Substitutions in a nanobody directed at a winged helix-turn-helix transcriptional regulator

The target is a winged helix-turn-helix transcriptional regulator from Eubacteriales.

Target sequence: MTQKNDFYDENAELLKALSNPTRLKIICLLSENKCNVVSIETSLGIKQSNISRQLFVLKSAGIVKGEREGNEIFYEIINEKVIRLVNCLEN

Starting nanobody, numbered sequentially rather than by an antibody scheme: DVQLVESGGGLVQPGGSLRLSCAASESIVSIYSMAWYRQGPGEQRELVAVILRDGTPNYADSVKGRFTISRDNAKNMVYLLMSNLRPEDTAVYYCNRIQGRPWGQGTQVTVSS

Predicted complex (target, then binder):
């Protein structure tokens, strides 16, 4: 499906989206379970505005998506490679 | 399913202290970030304290400076030390992994003037 050059370009962009300490913390948390922004803020001790900015980057890179559940939006990792990368970094 | 057993709740006067304990039936405390939630009468369950996998604790603003979360990985236990308790802290307290299921029975904390 993906040309060979697209493979390197796509994965370089993926790794670039992960190359930020706050985005890594968010991804590590979401690897445990999906979370809404309030839970991410409380869990990481990082202000909601920063969390929202980083979630925008992760969404734009195709790493997470948000889905509405009742009155809240829950974010989850949708890229299986990212889940495996986080597990590798932590083991 | 992991079973979670909360204990240590009770009746205290305002300004008092309690220490809650949580025993998990499986070795999850060292693997996952662990959290305390509470649910007051007629209210939704709210996250009040988290201890991340790396040991970093974080708190909701409503309890910051009064509550301390900790864990003992070897005993598979999570704790919540509550100080300077207020009537608005009255709730059933639950432990779990973040957004985890199922819930335990919880432990009732009642702060009465």

All structures and effects on binding described here are computed predictions, not laboratory measurements.

1. The first mutant carries Val50→Phe in CDR2, where the valine packs against the target's Ser43. The substitution is predicted to destabilize the complex severely. No reliable binding arrangement emerges, which suggests that an aromatic ring is too large for the space beside Ser43. The starting nanobody remains the working design.

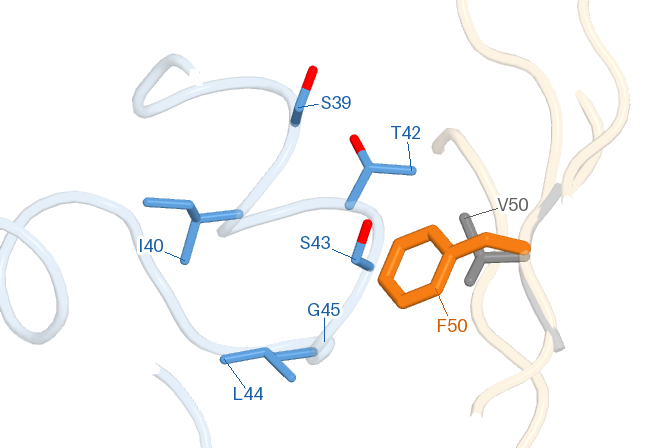
Val50→Phe overlaid on the earlier pose near target Ser39, Thr42, Ser43 and Leu44, with the old side chain gray, the new one orange and target residues blue. In every panel, a dashed line is a polar contact in that particular model; some don't hold up in repeat predictions, and the text doesn't count them.

2. This mutant combines Ser33→Phe in CDR1, Val50→Ile in CDR2 and Gln99→Lys in CDR3. Ser33 hydrogen-bonds to the target's Glu32 through both backbone and side chain, and Val50 rests on Ser43. Gln99 contacts the target's Asn33 and Cys35 and hydrogen-bonds to Asn33 and Ser39. The predicted effect on binding is strongly unfavorable. The model cannot place the nanobody with confidence, and no one substitution can be singled out as the cause.

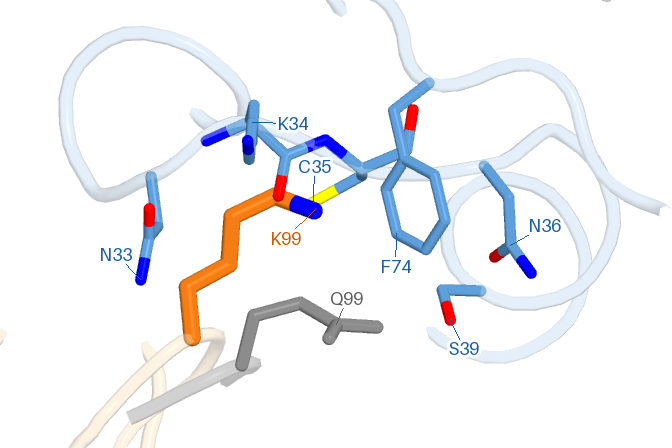
Gln99→Lys overlaid on the earlier pose, with target Asn33, Cys35, Ser39 and Phe74.

3. Ser33→Lys replaces the small CDR1 residue that makes two hydrogen bonds to the target's Glu32. With lysine in place, the binder is expected to fall far short of the working design. The complex has no dependable pose. Although lysine complements glutamate in charge, the site probably needs a short side chain with a hydroxyl close to the backbone.

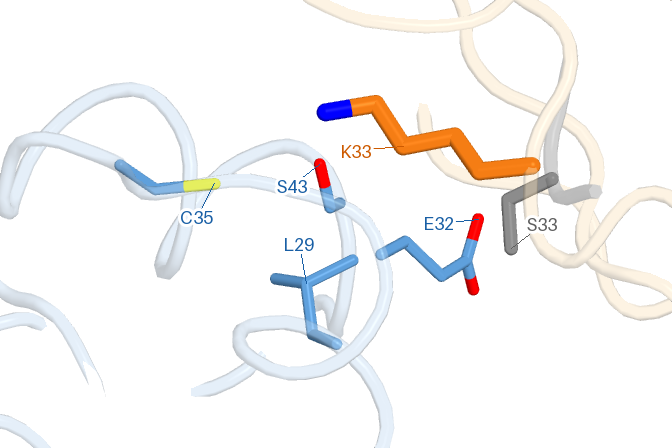
Ser33→Lys overlaid on the earlier pose, with target Leu29, Glu32, Cys35 and Ser43.

4. Arg53→Lys alters a CDR2 residue that packs on the target's Glu32, forms salt bridges with Glu32 and Glu90, and hydrogen-bonds to the backbone of Cys28. The mutant is predicted to bind more tightly, and it becomes the working design. Lysine keeps the packing on Glu32 and the Glu90 salt bridge but gives up the other two interactions. The contacts do not explain the gain, though they suggest that one salt bridge suffices here.

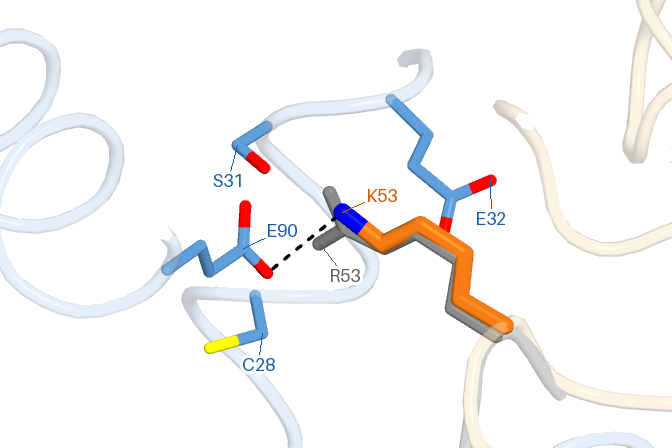
Arg53→Lys with target Cys28, Ser31, Glu32 and Glu90.

5. Leu52→Trp enlarges a CDR2 side chain that now lies against the target's Ser43. Relative to the working design, predicted binding deteriorates sharply. No credible complex is obtained, plausibly because the rigid indole cannot fit where leucine meets the target helix.

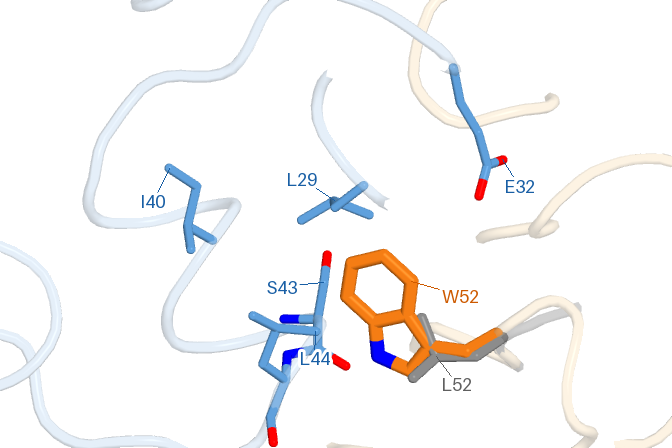
Leu52→Trp overlaid on the earlier pose, with target Leu29, Ile40, Ser43 and Leu44.

6. Tyr32→Arg, Asn58→Leu and Ile98→Trp change one residue in each CDR. Tyr32 only grazes the target's Glu32, Asn58 packs on Ser43 and Leu44 and hydrogen-bonds to the Ser43 backbone, and the backbone of Ile98 bonds to the target's Asn33. Together the substitutions greatly destabilize the modelled complex, leaving its geometry uncertain. Loss of the amide at binder position 58 and added bulk at 98 are both possible causes, but this mutant cannot separate them.

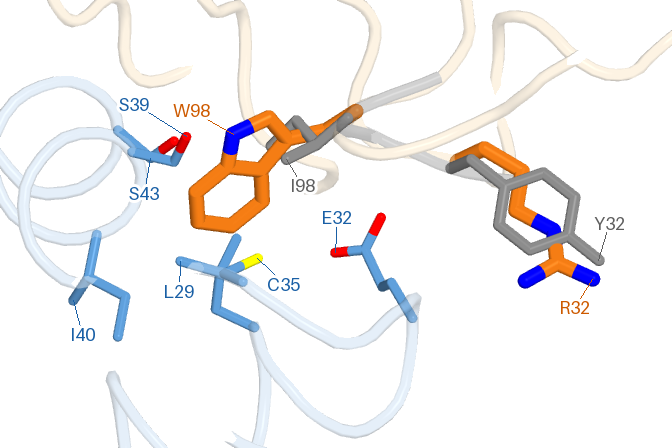
Ile98→Trp and Tyr32→Arg overlaid on the earlier pose, with target Glu32, Cys35, Ser39 and Ser43.

7. Gln99→Asp shortens and charges the CDR3 residue that packs on the target's Asn33 and Cys35 and hydrogen-bonds to Asn33 and Ser39. Its computed effect on binding is about neutral, so the working design keeps glutamine. Aspartate retains both hydrogen bonds and the Cys35 contact, trades packing on Asn33 for Phe74, and adds a bond to the Asn36 backbone. The binder's Tyr32 also settles against Glu32. The cost of stripping water from a carboxylate may offset these gains.

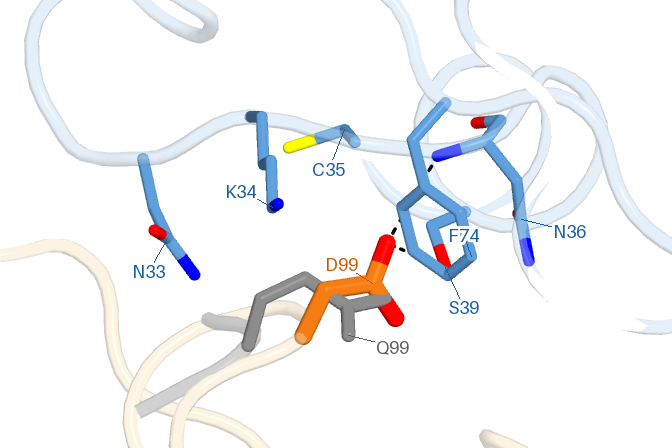
Gln99→Asp with target Asn33, Cys35, Asn36, Ser39 and Phe74.

8. Leu52→Tyr puts a phenol ring in place of the CDR2 leucine that contacts the target's Ser43. In the prediction, this binder performs far worse than the working design. As with tryptophan, no trustworthy pose is found, supporting the inference that the position has little room for an aromatic group.

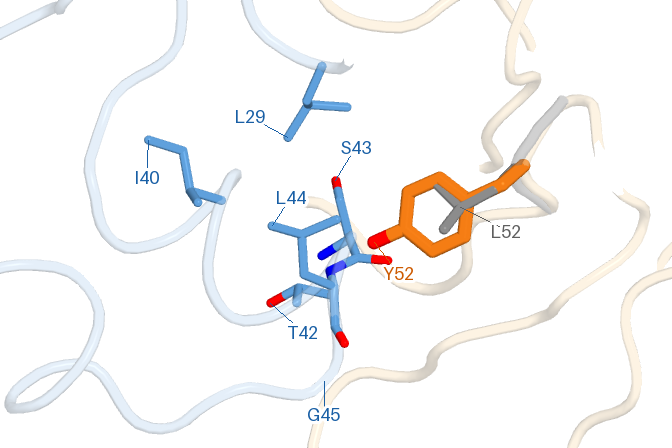
Leu52→Tyr overlaid on the earlier pose, with target Thr42, Ser43, Leu44 and Gly45.

9. Tyr32→His in CDR1 accompanies Leu52→Asn and Asn58→Thr in CDR2. The tyrosine makes marginal contact with the target's Glu32, the leucine packs on Ser43, and the asparagine touches Ser43 and Leu44 while bonding to the Ser43 backbone. The mutant is expected to bind much less tightly, and its placement on the target is unresolved. Two of the residues that hold Ser43 change at once, a likely but unproven explanation.

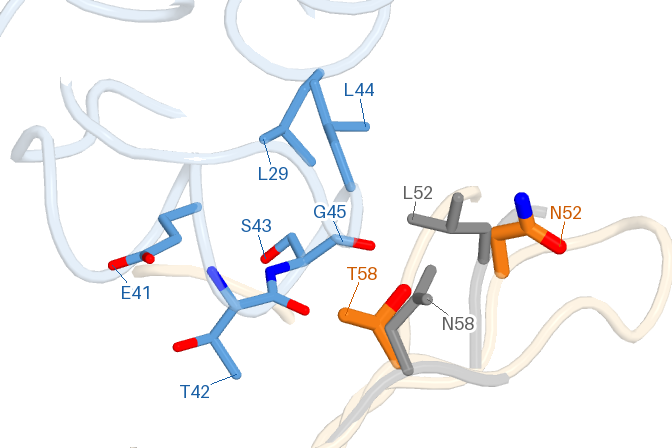
Asn58→Thr and Leu52→Asn overlaid on the earlier pose, with target Thr42, Ser43, Leu44 and Gly45.

10. Ser33→Asp, Asn58→Ile and Arg97→Pro each replace a hydrogen-bonding residue. Ser33 in CDR1 bonds to the target's Glu32, Asn58 in CDR2 to the backbone of Ser43, and Arg97 in CDR3 to the backbone of Glu32. Predicted binding declines steeply, and the model settles on no convincing arrangement. Aspartate could repel Glu32, and neither isoleucine nor proline has a side chain that donates hydrogen bonds, so any of the three may contribute.

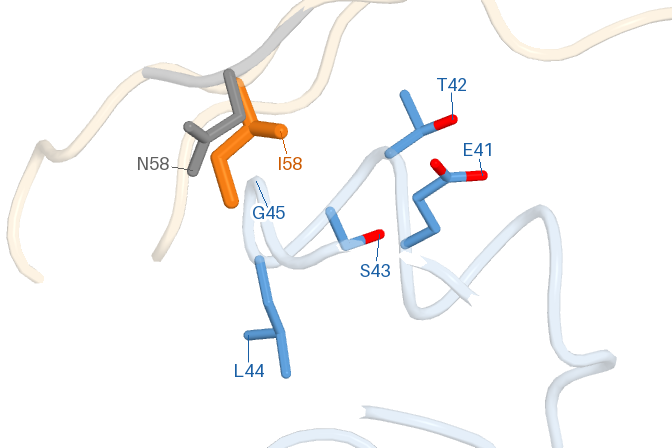
Asn58→Ile overlaid on the earlier pose, with target Thr42, Ser43, Leu44 and Gly45.

11. Tyr59→Ser removes a CDR2 ring that only brushes the target's Thr42. The substitution is predicted to stabilize the complex and joins Lys53 in the working design. Serine is equally peripheral, but other contacts shift. The binder's Leu52 gains packing on Leu44, its Gln99 loses Cys35 and the Ser39 hydrogen bond, and its Asp61 approaches the like-charged Glu41. These mixed changes do not readily account for the improvement, which may arise indirectly from how CDR2 sits.

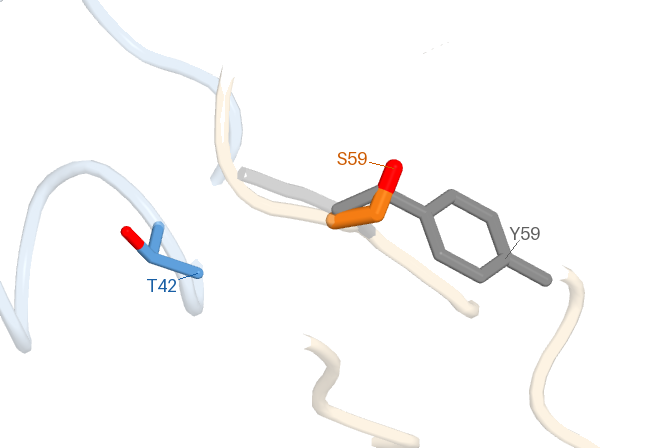
Tyr59→Ser with target Thr42.

12. Ser33→Tyr, Leu52→Phe and Arg97→Tyr introduce an aromatic residue into each CDR. Ser33 and Arg97 both hydrogen-bond to the target's Glu32, while Leu52 packs on Ser43 and Leu44. The computed effect on binding is highly unfavorable, with no well-defined complex. Crowding would agree with the earlier single substitutions at binder positions 33 and 52, although the individual contributions are unknown.

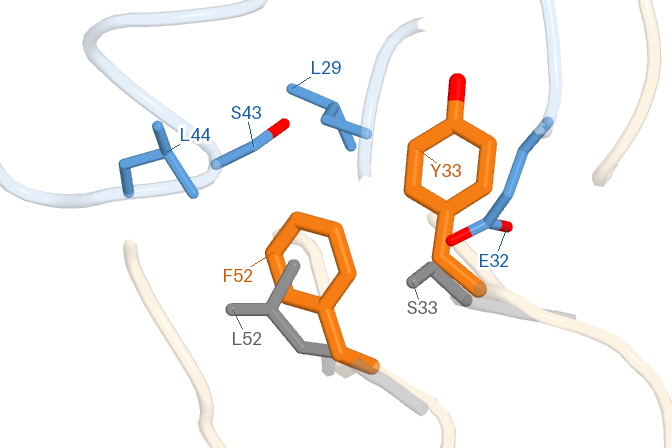
Ser33→Tyr and Leu52→Phe overlaid on the earlier pose, with target Leu29, Glu32, Ser43 and Leu44.

13. Ser59→Leu revisits the CDR2 position at the fringe of the target's Thr42. With leucine there, the modelled binder underperforms the working design, and serine stays. Leucine also hardly reaches Thr42. The binder's Gln99 recovers its contacts with Cys35 and Ser39, and its Asp61 no longer lies near Glu41, so the contacts again fail to explain the result. Since serine fares better than both tyrosine and leucine, small size or polarity may be what matters.

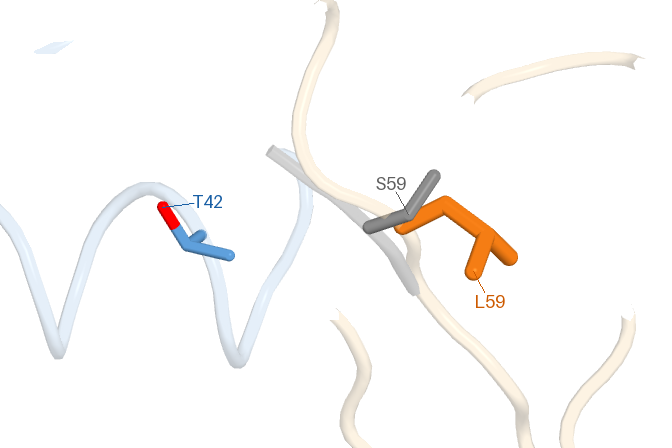
Ser59→Leu with target Thr42.

14. Lys53→Phe removes the charge from the CDR2 residue that packs on the target's Glu32 and pairs with Glu90. This mutant is predicted to bind less tightly than the working design. The ring only skims Cys28, Glu32 and Glu90, and the salt bridge is gone, although the binder's Gln99 regains its bond to Ser39. A positive charge seems better suited than a hydrophobic ring to this acidic patch.

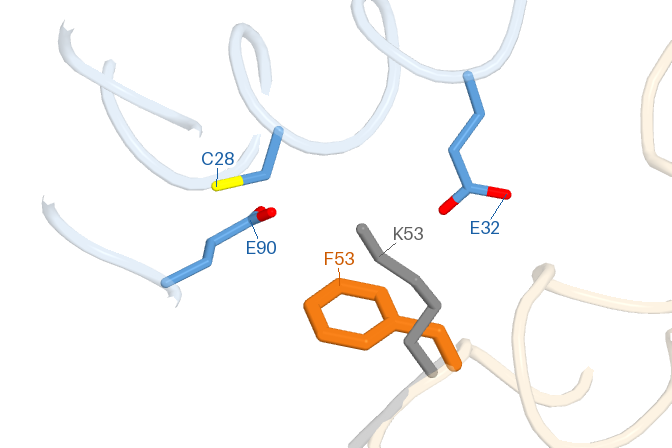
Lys53→Phe with target Cys28, Glu32 and Glu90.

15. Asn58→Val replaces the CDR2 amide that packs on the target's Ser43 and hydrogen-bonds to its backbone. Against the working design, computed binding worsens greatly. Valine preserves the packing but cannot make the hydrogen bond, and renewed contacts from the binder's Gln99 to Cys35 and Ser39 do not compensate. This single substitution points to the bond as important, consistent with the combined mutants that placed leucine, threonine or isoleucine here.

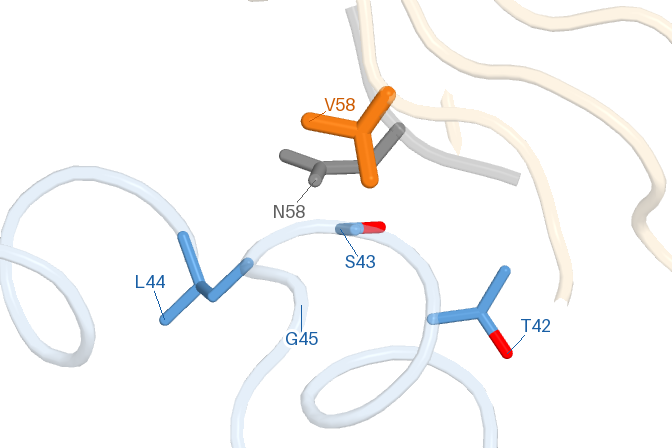
Asn58→Val with target Thr42, Ser43, Leu44 and Gly45.

16. Ile98→Val, Gln99→Asp and Gly100→Val alter consecutive CDR3 residues around the target's Asn33. Ile98 and Gln99 bond to it through their backbones, Gln99 also packs on it, and Gly100 scarcely reaches it. The combination is predicted to stabilize the complex, and all three substitutions enter the working design. Val98 loses the backbone bond and makes only light contacts, whereas Val100 packs on Asn33. Asp99 keeps its backbone bond, packs on Cys35 and Phe74, and hydrogen-bonds to Ser39 and the Asn36 backbone. The binder's Tyr32 also packs on Glu32. The loop may fit better as a whole, but no single substitution can be credited, and Asp99 alone was neutral in an earlier background.

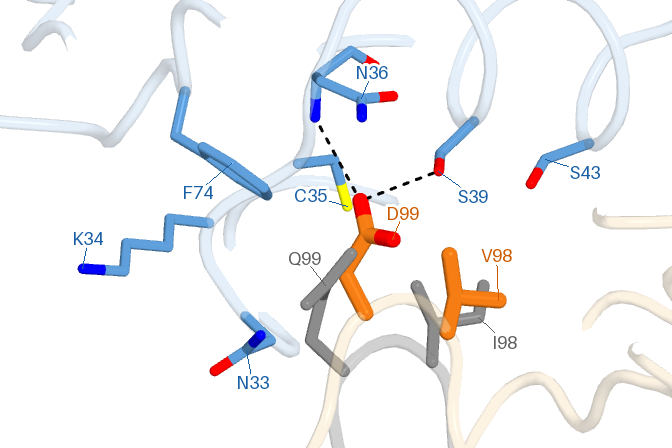
Gln99→Asp and Ile98→Val with target Asn33, Cys35, Asn36, Ser39 and Phe74.

17. Val98→Phe enlarges the CDR3 residue that lightly touches the target's Asn33, Cys35, Ser39 and Ser43. The predicted effect on binding is very unfavorable, and valine is retained. Phenylalanine packs on Leu29, Cys35 and Ser39, and the binder's Asp99 gains contact with Asn33 while losing Cys35. Glu32, however, loses both the packing of the binder's Tyr32 and the hydrogen bond from its Arg97. The ring probably makes room for itself by displacing its neighbors.

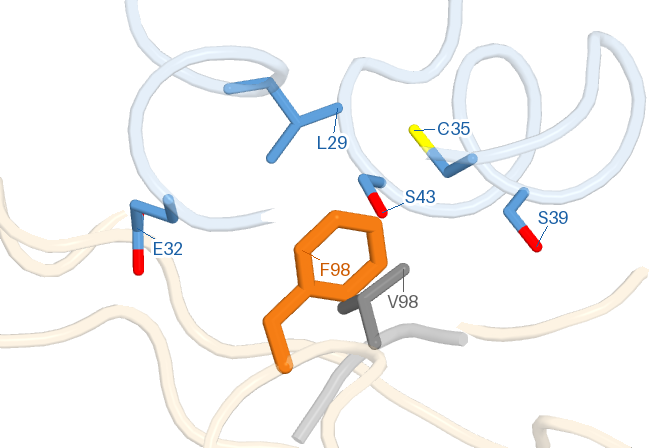
Val98→Phe with target Leu29, Glu32, Cys35, Ser39 and Ser43.

The best design overall is mutant 16, which carries Arg53→Lys, Tyr59→Ser, Ile98→Val, Gln99→Asp and Gly100→Val. It is predicted to bind far better than the starting nanobody, with a confidently modelled interface.

Final sequence: DVQLVESGGGLVQPGGSLRLSCAASESIVSIYSMAWYRQGPGEQRELVAVILKDGTPNSADSVKGRFTISRDNAKNMVYLLMSNLRPEDTAVYYCNRVDVRPWGQGTQVTVSS

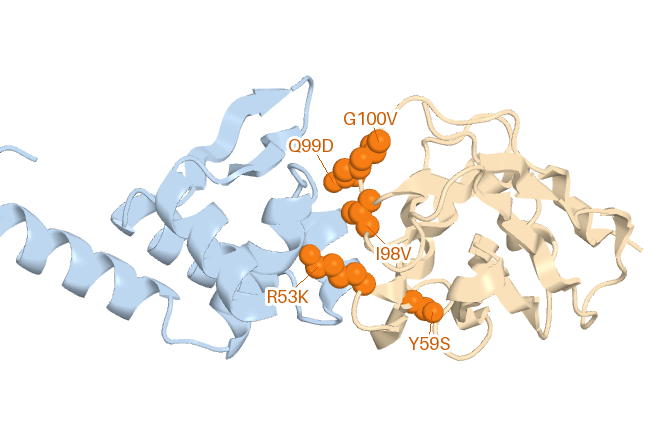
The whole final complex, with the target pale blue, the binder pale orange and side chains that differ from the start shown as orange spheres.

The predictions favor a binder that holds three neighboring parts of this target. At the acidic patch, Glu32 takes hydrogen bonds from the binder's Ser33 and Arg97 and packing from its Tyr32 and Lys53. Binder position 53 does best with a positive charge that reaches Glu90, with lysine preferred to arginine. Along the target helix from Ser39 to Leu44, the binder supplies aliphatic packing from Val50, Leu52 and the unvaried framework residue Leu47, while Asn58 provides an apparently essential hydrogen bond to the Ser43 backbone. At the target loop from Asn33 to Asn36, the favored CDR3 combination is a compact Val98, a hydrogen-bonding Asp99 and a Val100 that packs on Asn33. Serine is preferred at the peripheral binder position 59.

The same predictions argue against aromatic residues at binder positions 50, 52, 53 and 98, a long side chain at 33, and loss of the amide at 58. On this surface, added bulk and extra contacts appear less useful than modestly sized side chains that preserve the hydrogen bonds to the target's Glu32 and Ser43.